How does an antibody hold a patch made largely of leucine and isoleucine, with charges around its rim? Nonpolar side chains offer little to hydrogen-bond with, so a binder must fit their shape and shut out water while accommodating the charged groups nearby. That is the problem posed by this site on a DUF1659 domain-containing protein from Lactobacillales. All the structures and changes in binding that follow come from computation, and none from measurement.

The target sequence, possibly one domain of the protein: MKNFESAKLELTYLNVETDKETRITLNGLIENPDTDKVNALALALSDLIEDAFTGAEAVERYTVA

The starting antibody Fv, numbered sequentially along each chain: VH: QVQLQQPGSELVRPGASVKLSCKASGYNFTRSAMHWVKQRPGQGLEWIGNIFTGSEYTNYNEKFKRKATLTVDTSSNTAYMELSSLTSEDSAVYFCTVLGKGYWGQGTSVTVSS VL: DVVMTQTPLSLPVSLGDQASISCRSSQSYDPDDKLSFLHWYLQKPGQSPKLLIYKVSNRASGVPDRFSGSGSGTDFTLKISRVEAEDLGVYFCSQDDLLSSTFGGGTKLEIK

Folding the sequences together gives this model.
């Protein structure tokens, strides 16, 4: 039996003028985060930092016994 | 035009809770964060927390983690802040704002009166 | 935790004077790191704050060019080249990281 413990979200951005990549880590997410909500958050942050959103990864941690 | 509409005032009793509203219009509500700011009379601005309205992802100033709860209703473009266990220290004006964009509500004056 | 220290707390001026307000952050600002943003606001009595300068030096829409912002690292400055009566009020800086915000204590710009 697995039990959900925690989740984090890693968002990747690219500045198209400098080719510099930025990675933002968000903690405290619920299990199995909704894709539309992840995209909404990523786009809100993209507008704030003025870099293009290029990818998101969810990392979920479980205990199995 | 961008508007953040807040009620003008709330009179509440100590120990009660109050739920403050901030109705947004004129911009993309779900593509931003709504911030809440406290200002006691004659004092500075104190950041309470925010909610990214499209994701409901929240962040709180540690001082307010047990005082404030931030929520959103995207169907009505309305952000909410509930303040619990009210004391006289909670008497203040509470603003909603989209920081960095210059969108501010006019503030709700909360008076906690015994 | 970021601490923003504004000086002076009160700045008395005559109309037409140049005014300078300082904001110091406990956390260094890296211009290549887009994880922090420094903004300036003006609050007039009985009103909500108004954005003047965003991201250190960019004037918000409708803000006169007598307002300018500068700074880097931990030290930031708002300058008003010729103070007018409409400029009186309390000025706040803020430092926003992507997920939170911290305000300075404020500087009251007032008539001598």
């Amino acid at each position: 039996m697995k039990n959900f413990e925690s989740a984090k979200l890693e968002l990747t951005y690219l500045n198209v003028e400098t080719d510099k990549e930025t990675r933002i880590t968000l903690n405290g997410l619920i299990e199995n985060p909704d894709t539309d909500k992840v995209n909404a958050l990523a786009l809100a942050l993209s507008d704030l930092i003025e870099d293009a959103f290029t990818g998101a990864e969810a990392v979920e941690r479980y205990t199995v016994a | 035009q961008v508007q953040l509409q807040q009620p003008g005032s709330e009179l509440v009793r100590p120990g009660a809770s109050v739920k403050l509203s901030c109705k947004a219009s004129g911009y993309n509500f779900t593509r931003s964060a709504m911030h809440w700011v406290k200002q006691r009379p004659g004092q500075g601005l104190e950041w309470i927390g925010n909610i990214f309205t499209g994701s409901e992802y929240t962040n709180y100033n540690e001082k307010f983690k047990r005082k404030a709860t931030l929520t959103v209703d995207t169907s009505s473009n309305t952000a909410y802040m509930e303040l619990s266990s009210l004391t006289s220290e909670d008497s203040a004006v509470y603003f909603c704002t989209v920081l960095g964009k210059g969108y501010w509500g006019q503030g709700t004056s909360v008076t906690v009166s015994s | 935790d970021v601490v923003m220290t504004q000086t002076p707390l009160s700045l008395p001026v005559s109309l037409g004077d140049q005014a300078s307000i300082s904001c110091r952050s406990s956390q260094s600002y890296d211009p290549d790191d887009k994880l922090s943003f420094l903004h300036w606001y003006l609050q007039k009595p009985g009103q909500s704050p108004k954005l003047l300068i965003y991201k250190v030096s960019n004037r918000a829409s409708g803000v006169p060019d007598r307002f300018s912002g500068s700074g880097s690292g931990t030290d930031f400055t708002l300058k008003i080249s010729r103070v007018e009566a409409e400029d009186l009020g309390v000025y706040f800086c803020s430092q926003d990281d992507l997920l939170s915000s911290t305000f300075g204590g404020g500087t009251k710009l007032e008539i001598k």

At the outset, the heavy chain lies mainly against the target's helical L41, L43, A44 and L45. The light chain covers the target's L48 and I49 and its strand residues I24 and L26. Salt bridges reach the target's K37, D47, E50 and D51. Each round mutates the best design so far, called the reference, and is compared with it.

What happens with heavy-chain F52Y and S55A plus light-chain L98Y? The variant ranks higher and becomes the reference. In CDR-H2, Y52 keeps the phenylalanine's contacts with target L41, A44 and L45, while A55 sheds a hydroxyl and stays against target K37 and L41. In CDR-L3, Y98 keeps target I24, trades L48 and I49 for L26, and hydrogen-bonds to the T25 backbone. That bond or the less polar A55 may help, but neither is tested alone.

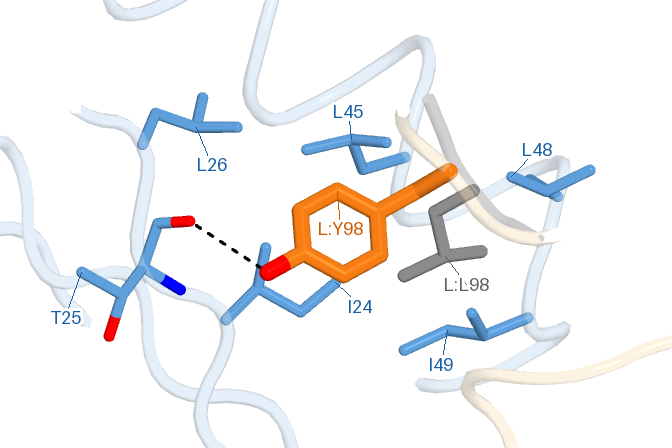
Light-chain L98Y near target I24, T25, L26 and L48, with the old side chain gray, the new one orange and target residues blue. Each close-up shows one of several predicted models, with close polar atoms joined by dashes; a bond that most other predictions lack is treated as absent in the text.

Where do heavy-chain R31F and G100N take us? Predicted affinity is higher, and both are carried forward. In CDR-H1, position 31 gives up its salt bridge to target D47 but now covers A40 as well as L43. In CDR-H3, N100 rests on target L48, where glycine had no steady contact. Heavy-chain K101 takes over the pairing with D47, so the binder plausibly gains packing without leaving that charge unanswered.

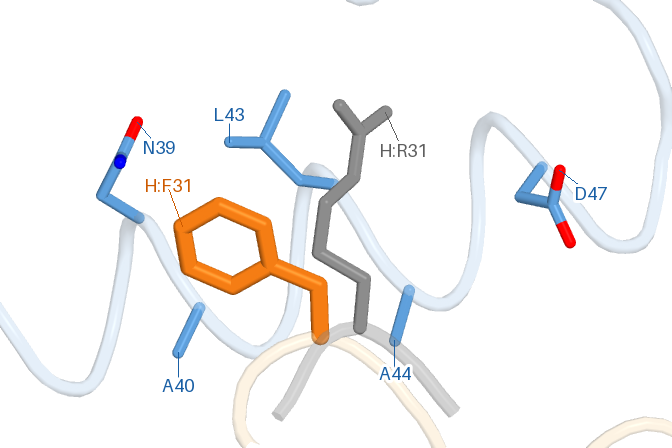
Heavy-chain R31F beside target A40, L43 and D47.

How about heavy-chain E56R with Y57W? This is a poorer predicted binder. Y57 lay on target L26 and L29 and hydrogen-bonded to the N27 backbone; tryptophan exchanges all that for L41. Light-chain Y98 also loses its backbone bond. Position 56 only grazes target K37 either way, though arginine puts like charges near each other. A larger ring evidently need not cover more of the target.

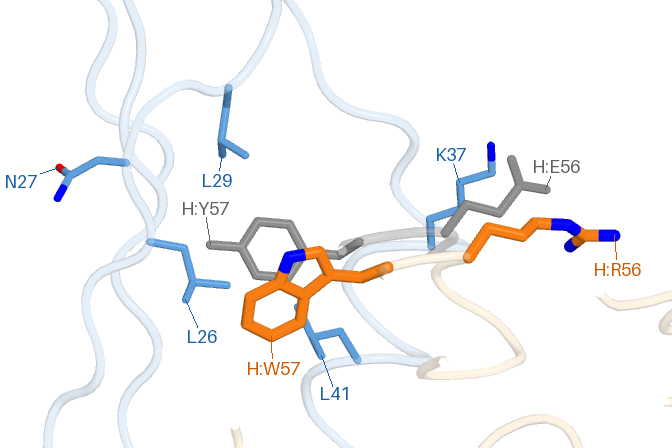
Heavy-chain Y57W and E56R near target L26, N27, L29, K37 and L41.

What follows from heavy-chain N100P with light-chain L35P and Y98F? The design ranks far lower. P100 nearly leaves target L48, and F98 loses the bond to target T25, although it packs on I24, L45, L48 and I49. In CDR-L1, P35 keeps target I24 and adds T22. With so much packing left, contacts explain the drop poorly. Proline restricts the backbone and lacks an amide hydrogen, so loop strain is one possibility.

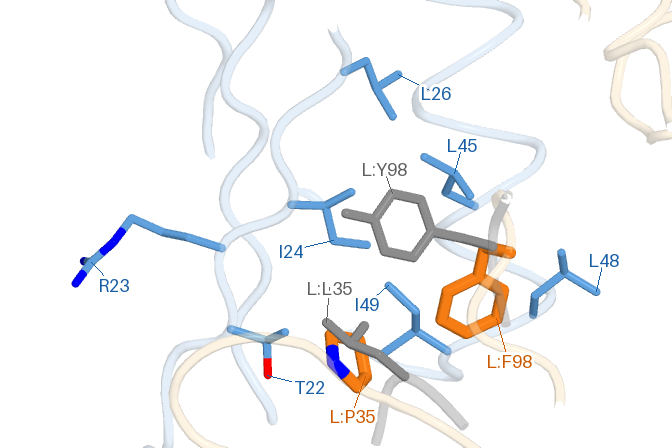
Light-chain Y98F and L35P near target T22, I24, L45, L48 and I49.

Suppose we pair heavy-chain Y57V with light-chain Y98L? The result is expected to be a weaker binder. Valine makes no steady contact, apparently too short to reach target L26, L29 or the N27 backbone as tyrosine did. L98 sits on target L45 and L48 but lets go of I24, L26 and the T25 backbone. Both mutations withdraw from the target's strand, a likely source of the loss.

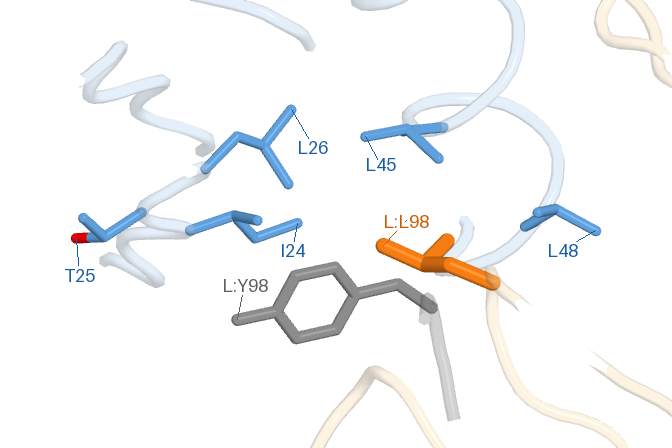
Light-chain Y98L near target I24, T25, L26, L45 and L48.

What do heavy-chain F31I and Y52F do? Predicted affinity is lower. Isoleucine retains target L43 but misses A40, which the phenyl ring reached. F52 meets target L41, A44 and L45 just as tyrosine does. The visible loss is at position 31, although the missing hydroxyl at 52 could also matter.

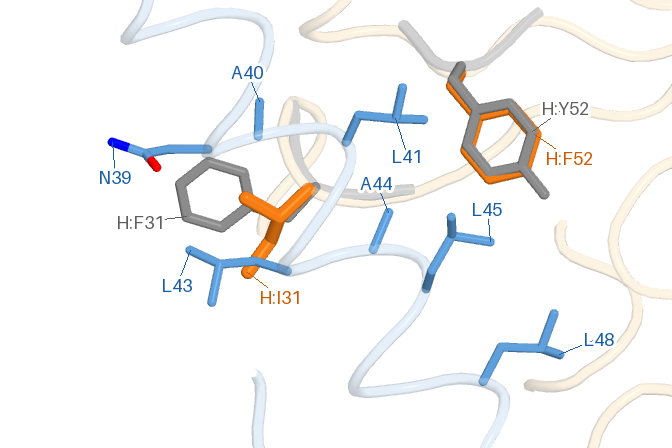
Heavy-chain Y52F and F31I along target A40, L41, L43, A44 and L45.

And light-chain K34G, Y98L and L99W together? The variant is expected to be a stronger binder and becomes the reference. Where L99 only brushed target L26, tryptophan spreads across I24, L26 and L45. L98 gives up target L26 and the T25 bond but covers I24, L45 and L48. G34 forfeits a salt bridge to target D51. Elsewhere, heavy-chain E56 pairs with target K37 and Y57 loses its backbone bond. Y98L also appeared in a lower-ranked round, so the broad indole bridging strand and helix is a plausible, though unisolated, source of the gain.

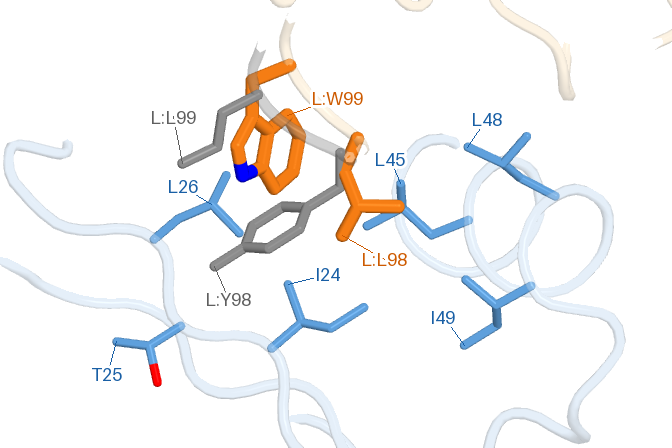
Light-chain Y98L and L99W against target I24, L26, L45 and L48.

What comes of heavy-chain N100I and K101N? The pair ranks lower. Neither new residue holds a steady contact, so the packing on target L48 and the salt bridge to D47 both disappear. Neutral asparagine cannot replace lysine's charge, and a hydrophobic isoleucine presumably offers little unless the loop places it against the target.

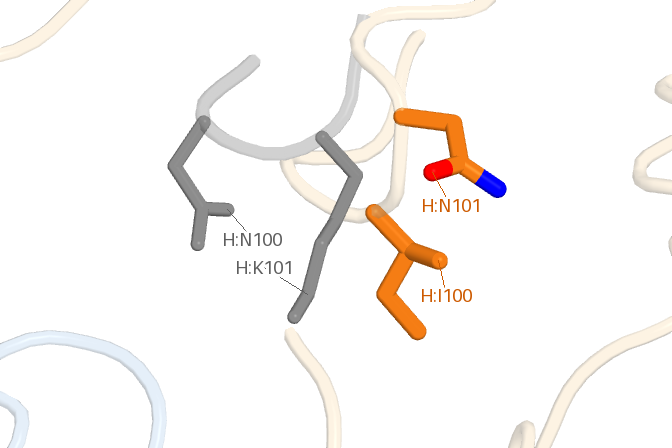
Heavy-chain N100I and K101N, with the old binder laid onto the new pose and no target residue close enough to draw.

How does the design respond to heavy-chain N100P with light-chain D32N and L98Q? It is a far poorer predicted binder, and its pose shifts. P100 again scarcely reaches target L48, and N32 loses the aspartate's faint touch on target K20. Q98 stays on target I24 and L45 but releases L48, and heavy-chain E56 loses its salt bridge. Burying a polar amide among these aliphatic groups is probably costly, and proline remains a suspect.

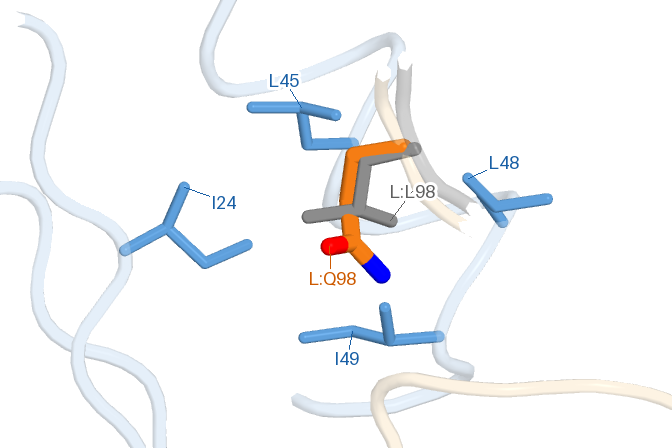
Light-chain L98Q near target I24, L45, L48 and I49.

Now, what of heavy-chain F31R, Y52F and N100H? Predicted affinity is about the same, and the reference stays. R31 keeps target L43 but not A40, and F52 preserves the tyrosine's contacts. H100 stays on target L48 and adds a hydrogen bond to D47. That bond may offset the losses, which include the heavy-chain E56 salt bridge and light-chain L98's contact with target L48.

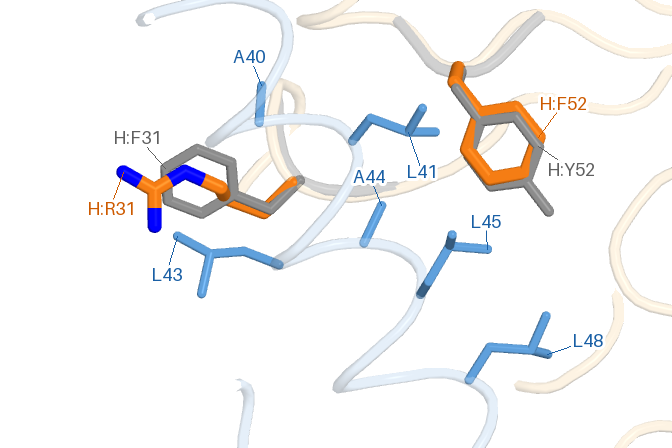
Heavy-chain Y52F and F31R near target A40, L41, L43, A44 and L45.

What if the heavy chain takes F31I, Y52D and N100V? It ranks far lower. No reliable binding arrangement emerges, so the new contacts cannot be read. The old residues covered the target's helical face from A40 to L48. Aspartate at 52 is a likely culprit, since it would put a water-seeking charge where a ring lay on target L41, A44 and L45.

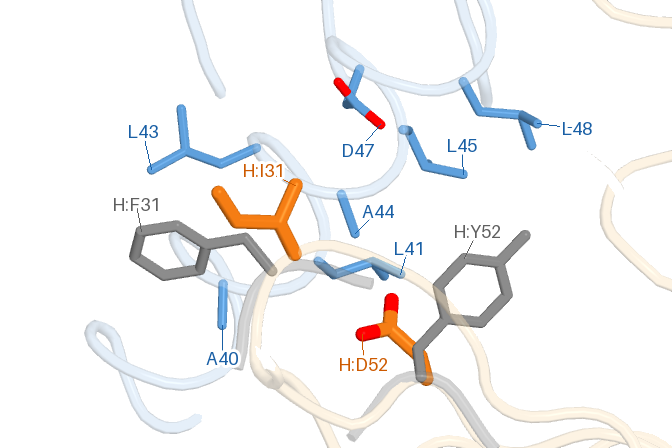
Heavy-chain F31I and Y52D, with the variant laid onto the earlier design's pose, near target A40, L41, L43, A44 and L45.

How do heavy-chain S32T and G54A fare with light-chain L98I? Together they give a poorer predicted binder. T32 still just grazes target A44, A54 still skims K37 and A40, and I98 keeps target I24, L45 and L48. Heavy-chain A55 slips off target K37, but otherwise the contacts offer no explanation. Added methyl groups or altered branching may subtly disturb the fit.

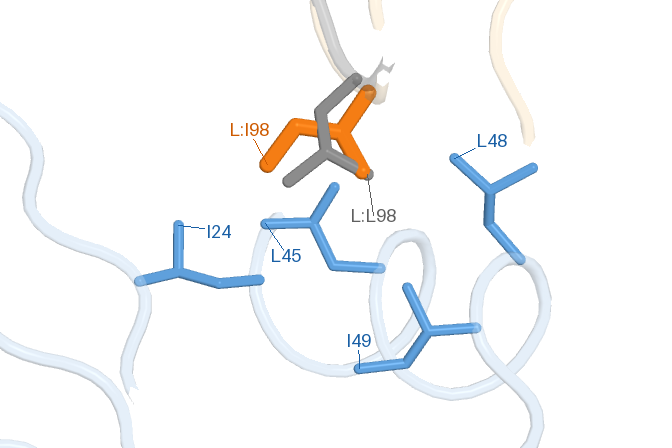
Light-chain L98I among target I24, L45, L48 and I49.

What is the effect of heavy-chain F31T with light-chain W99L? The design is expected to be a weaker binder. Threonine holds target L43 but loses A40. Leucine at 99 only brushes target L26, abandoning the indole's spread over I24, L26 and L45. Both replacements are smaller and likely leave nonpolar surface uncovered.

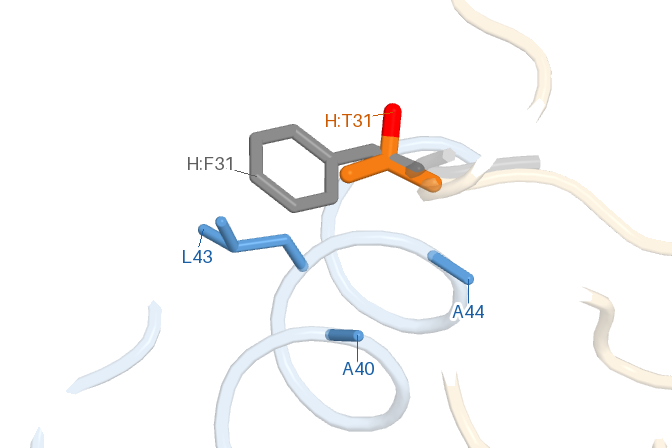
Heavy-chain F31T beside target A40, L43 and A44.

Where does the combination of heavy-chain F31L and A55Y with light-chain L35Q land? It ranks lower. L31 retains target A40 and L43, and Y55 reaches beyond target K37 and L41 to L9, L29, P33 and V38. However, Q35 trades packing on target I24 for glancing contacts, and heavy-chain E56 loses its salt bridge. Those losses may outweigh the new packing, so we cannot judge Y55 on its own.

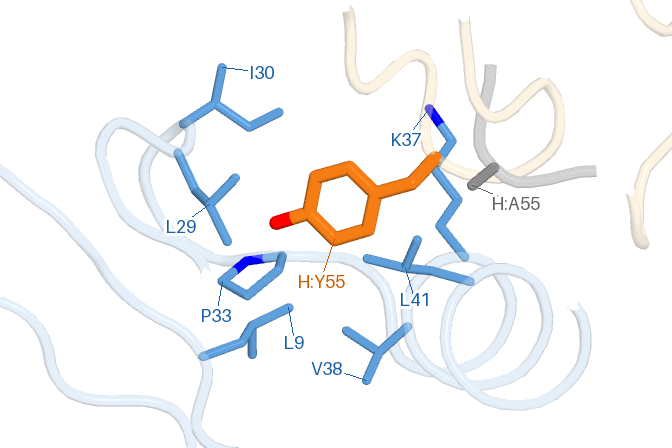
Heavy-chain A55Y among target L9, L29, P33, K37, V38 and L41.

What should we expect from heavy-chain A55I and Y57M with light-chain F37L? Predicted affinity is much lower. I55 meets the same target K37 and L41 as alanine, while M57 leaves L26 and hardly touches L41. In CDR-L1, L37 holds target L48 but drops I49. The heavy-chain E56 salt bridge goes too, though light-chain K55 gains a bond to the target's I49 backbone. Flexible aliphatic chains seem to be poor substitutes for these rings.

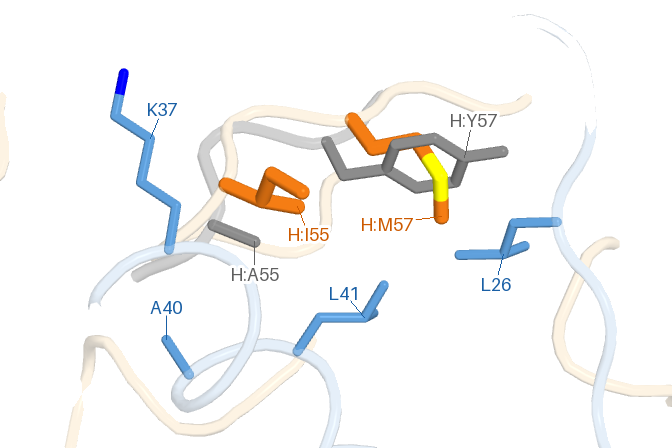
Heavy-chain A55I and Y57M near target L26, K37, A40 and L41.

How about heavy-chain Y52E and G54A with light-chain L98Y? This is a much poorer predicted binder, with no dependable pose to inspect. As with aspartate, glutamate at 52 would bring a charge to target L41, A44 and L45. A54 replaces a glycine that skimmed target K37 and A40. Y98 belonged to an earlier improvement, but might now compete with light-chain W99 for room around target I24 and L45.

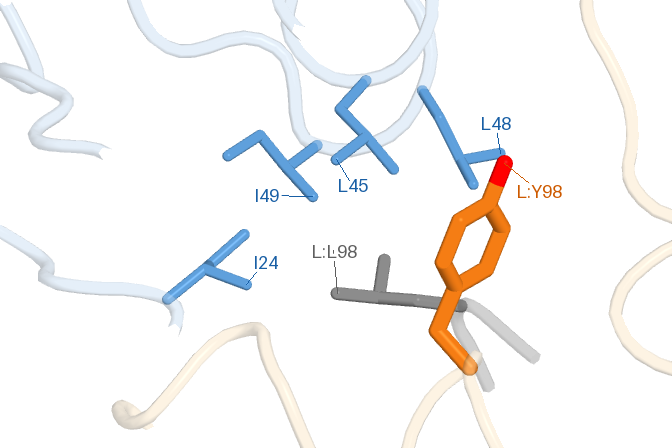
Light-chain L98Y with target I24, L45, L48 and I49.

What results from heavy-chain A55S with light-chain F37I and L98R? The variant ranks far lower, and its placement is too uncertain to assign contacts. Serine restores the starting residue beside target K37 and L41, and isoleucine removes the ring from target L48 and I49. Arginine would put a charge among target I24, L45 and L48, plausibly the most disruptive of these mutations.

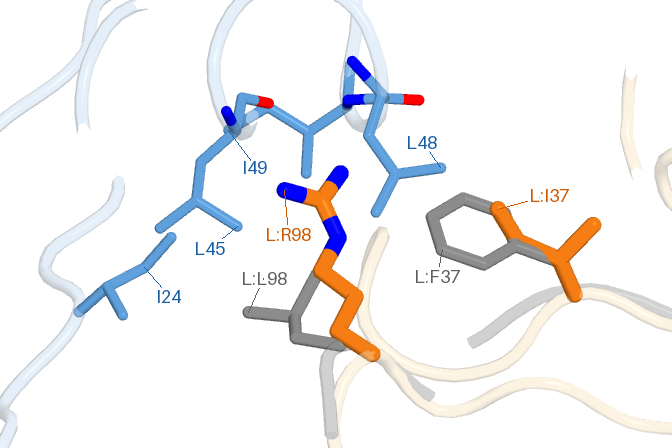
Light-chain L98R and F37I, with the variant laid onto the earlier design's pose, near target I24, L45, L48 and I49.

The best design overall is the reference from round seven. It carries heavy-chain R31F, F52Y, S55A and G100N and light-chain K34G and L99W, with light-chain 98 back at leucine. Its modelled interface is confident, and it is expected to be a far stronger binder than the starting antibody.

Its sequence: VH: QVQLQQPGSELVRPGASVKLSCKASGYNFTFSAMHWVKQRPGQGLEWIGNIYTGAEYTNYNEKFKRKATLTVDTSSNTAYMELSSLTSEDSAVYFCTVLNKGYWGQGTSVTVSS VL: DVVMTQTPLSLPVSLGDQASISCRSSQSYDPDDGLSFLHWYLQKPGQSPKLLIYKVSNRASGVPDRFSGSGSGTDFTLKISRVEAEDLGVYFCSQDDLWSSTFGGGTKLEIK

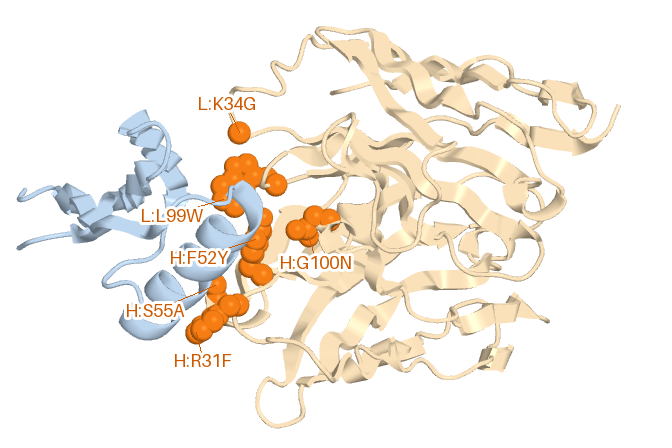
The whole final complex, with the target pale blue, the binder pale orange and side chains that differ from the start as orange spheres.

So what does this target want? With the caution that these mutations came in groups, the predictions favor broad nonpolar coverage across its helix and strand. On the heavy chain, that means an aromatic ring at 52 against target L41, A44 and L45, tyrosine at 57 on L26, and phenylalanine at 31 over A40 and L43, though arginine there holds level in one combination. Alanine serves at heavy-chain 55, and asparagine or perhaps histidine at 100 reaches target L48. On the light chain, they favor W99 beside L98 over target I24, L26, L45 and L48, with L35 on I24 and F37 on L48 and I49.

Charges suit the rim, where heavy-chain E56 and K101 and light-chain K55 meet target K37, D47 and E50, respectively. The predictions argue against acids at heavy-chain 52, glutamine or arginine at light-chain 98, proline at heavy-chain 100, and swaps that give up the reach of heavy-chain Y57 or light-chain F37 and W99.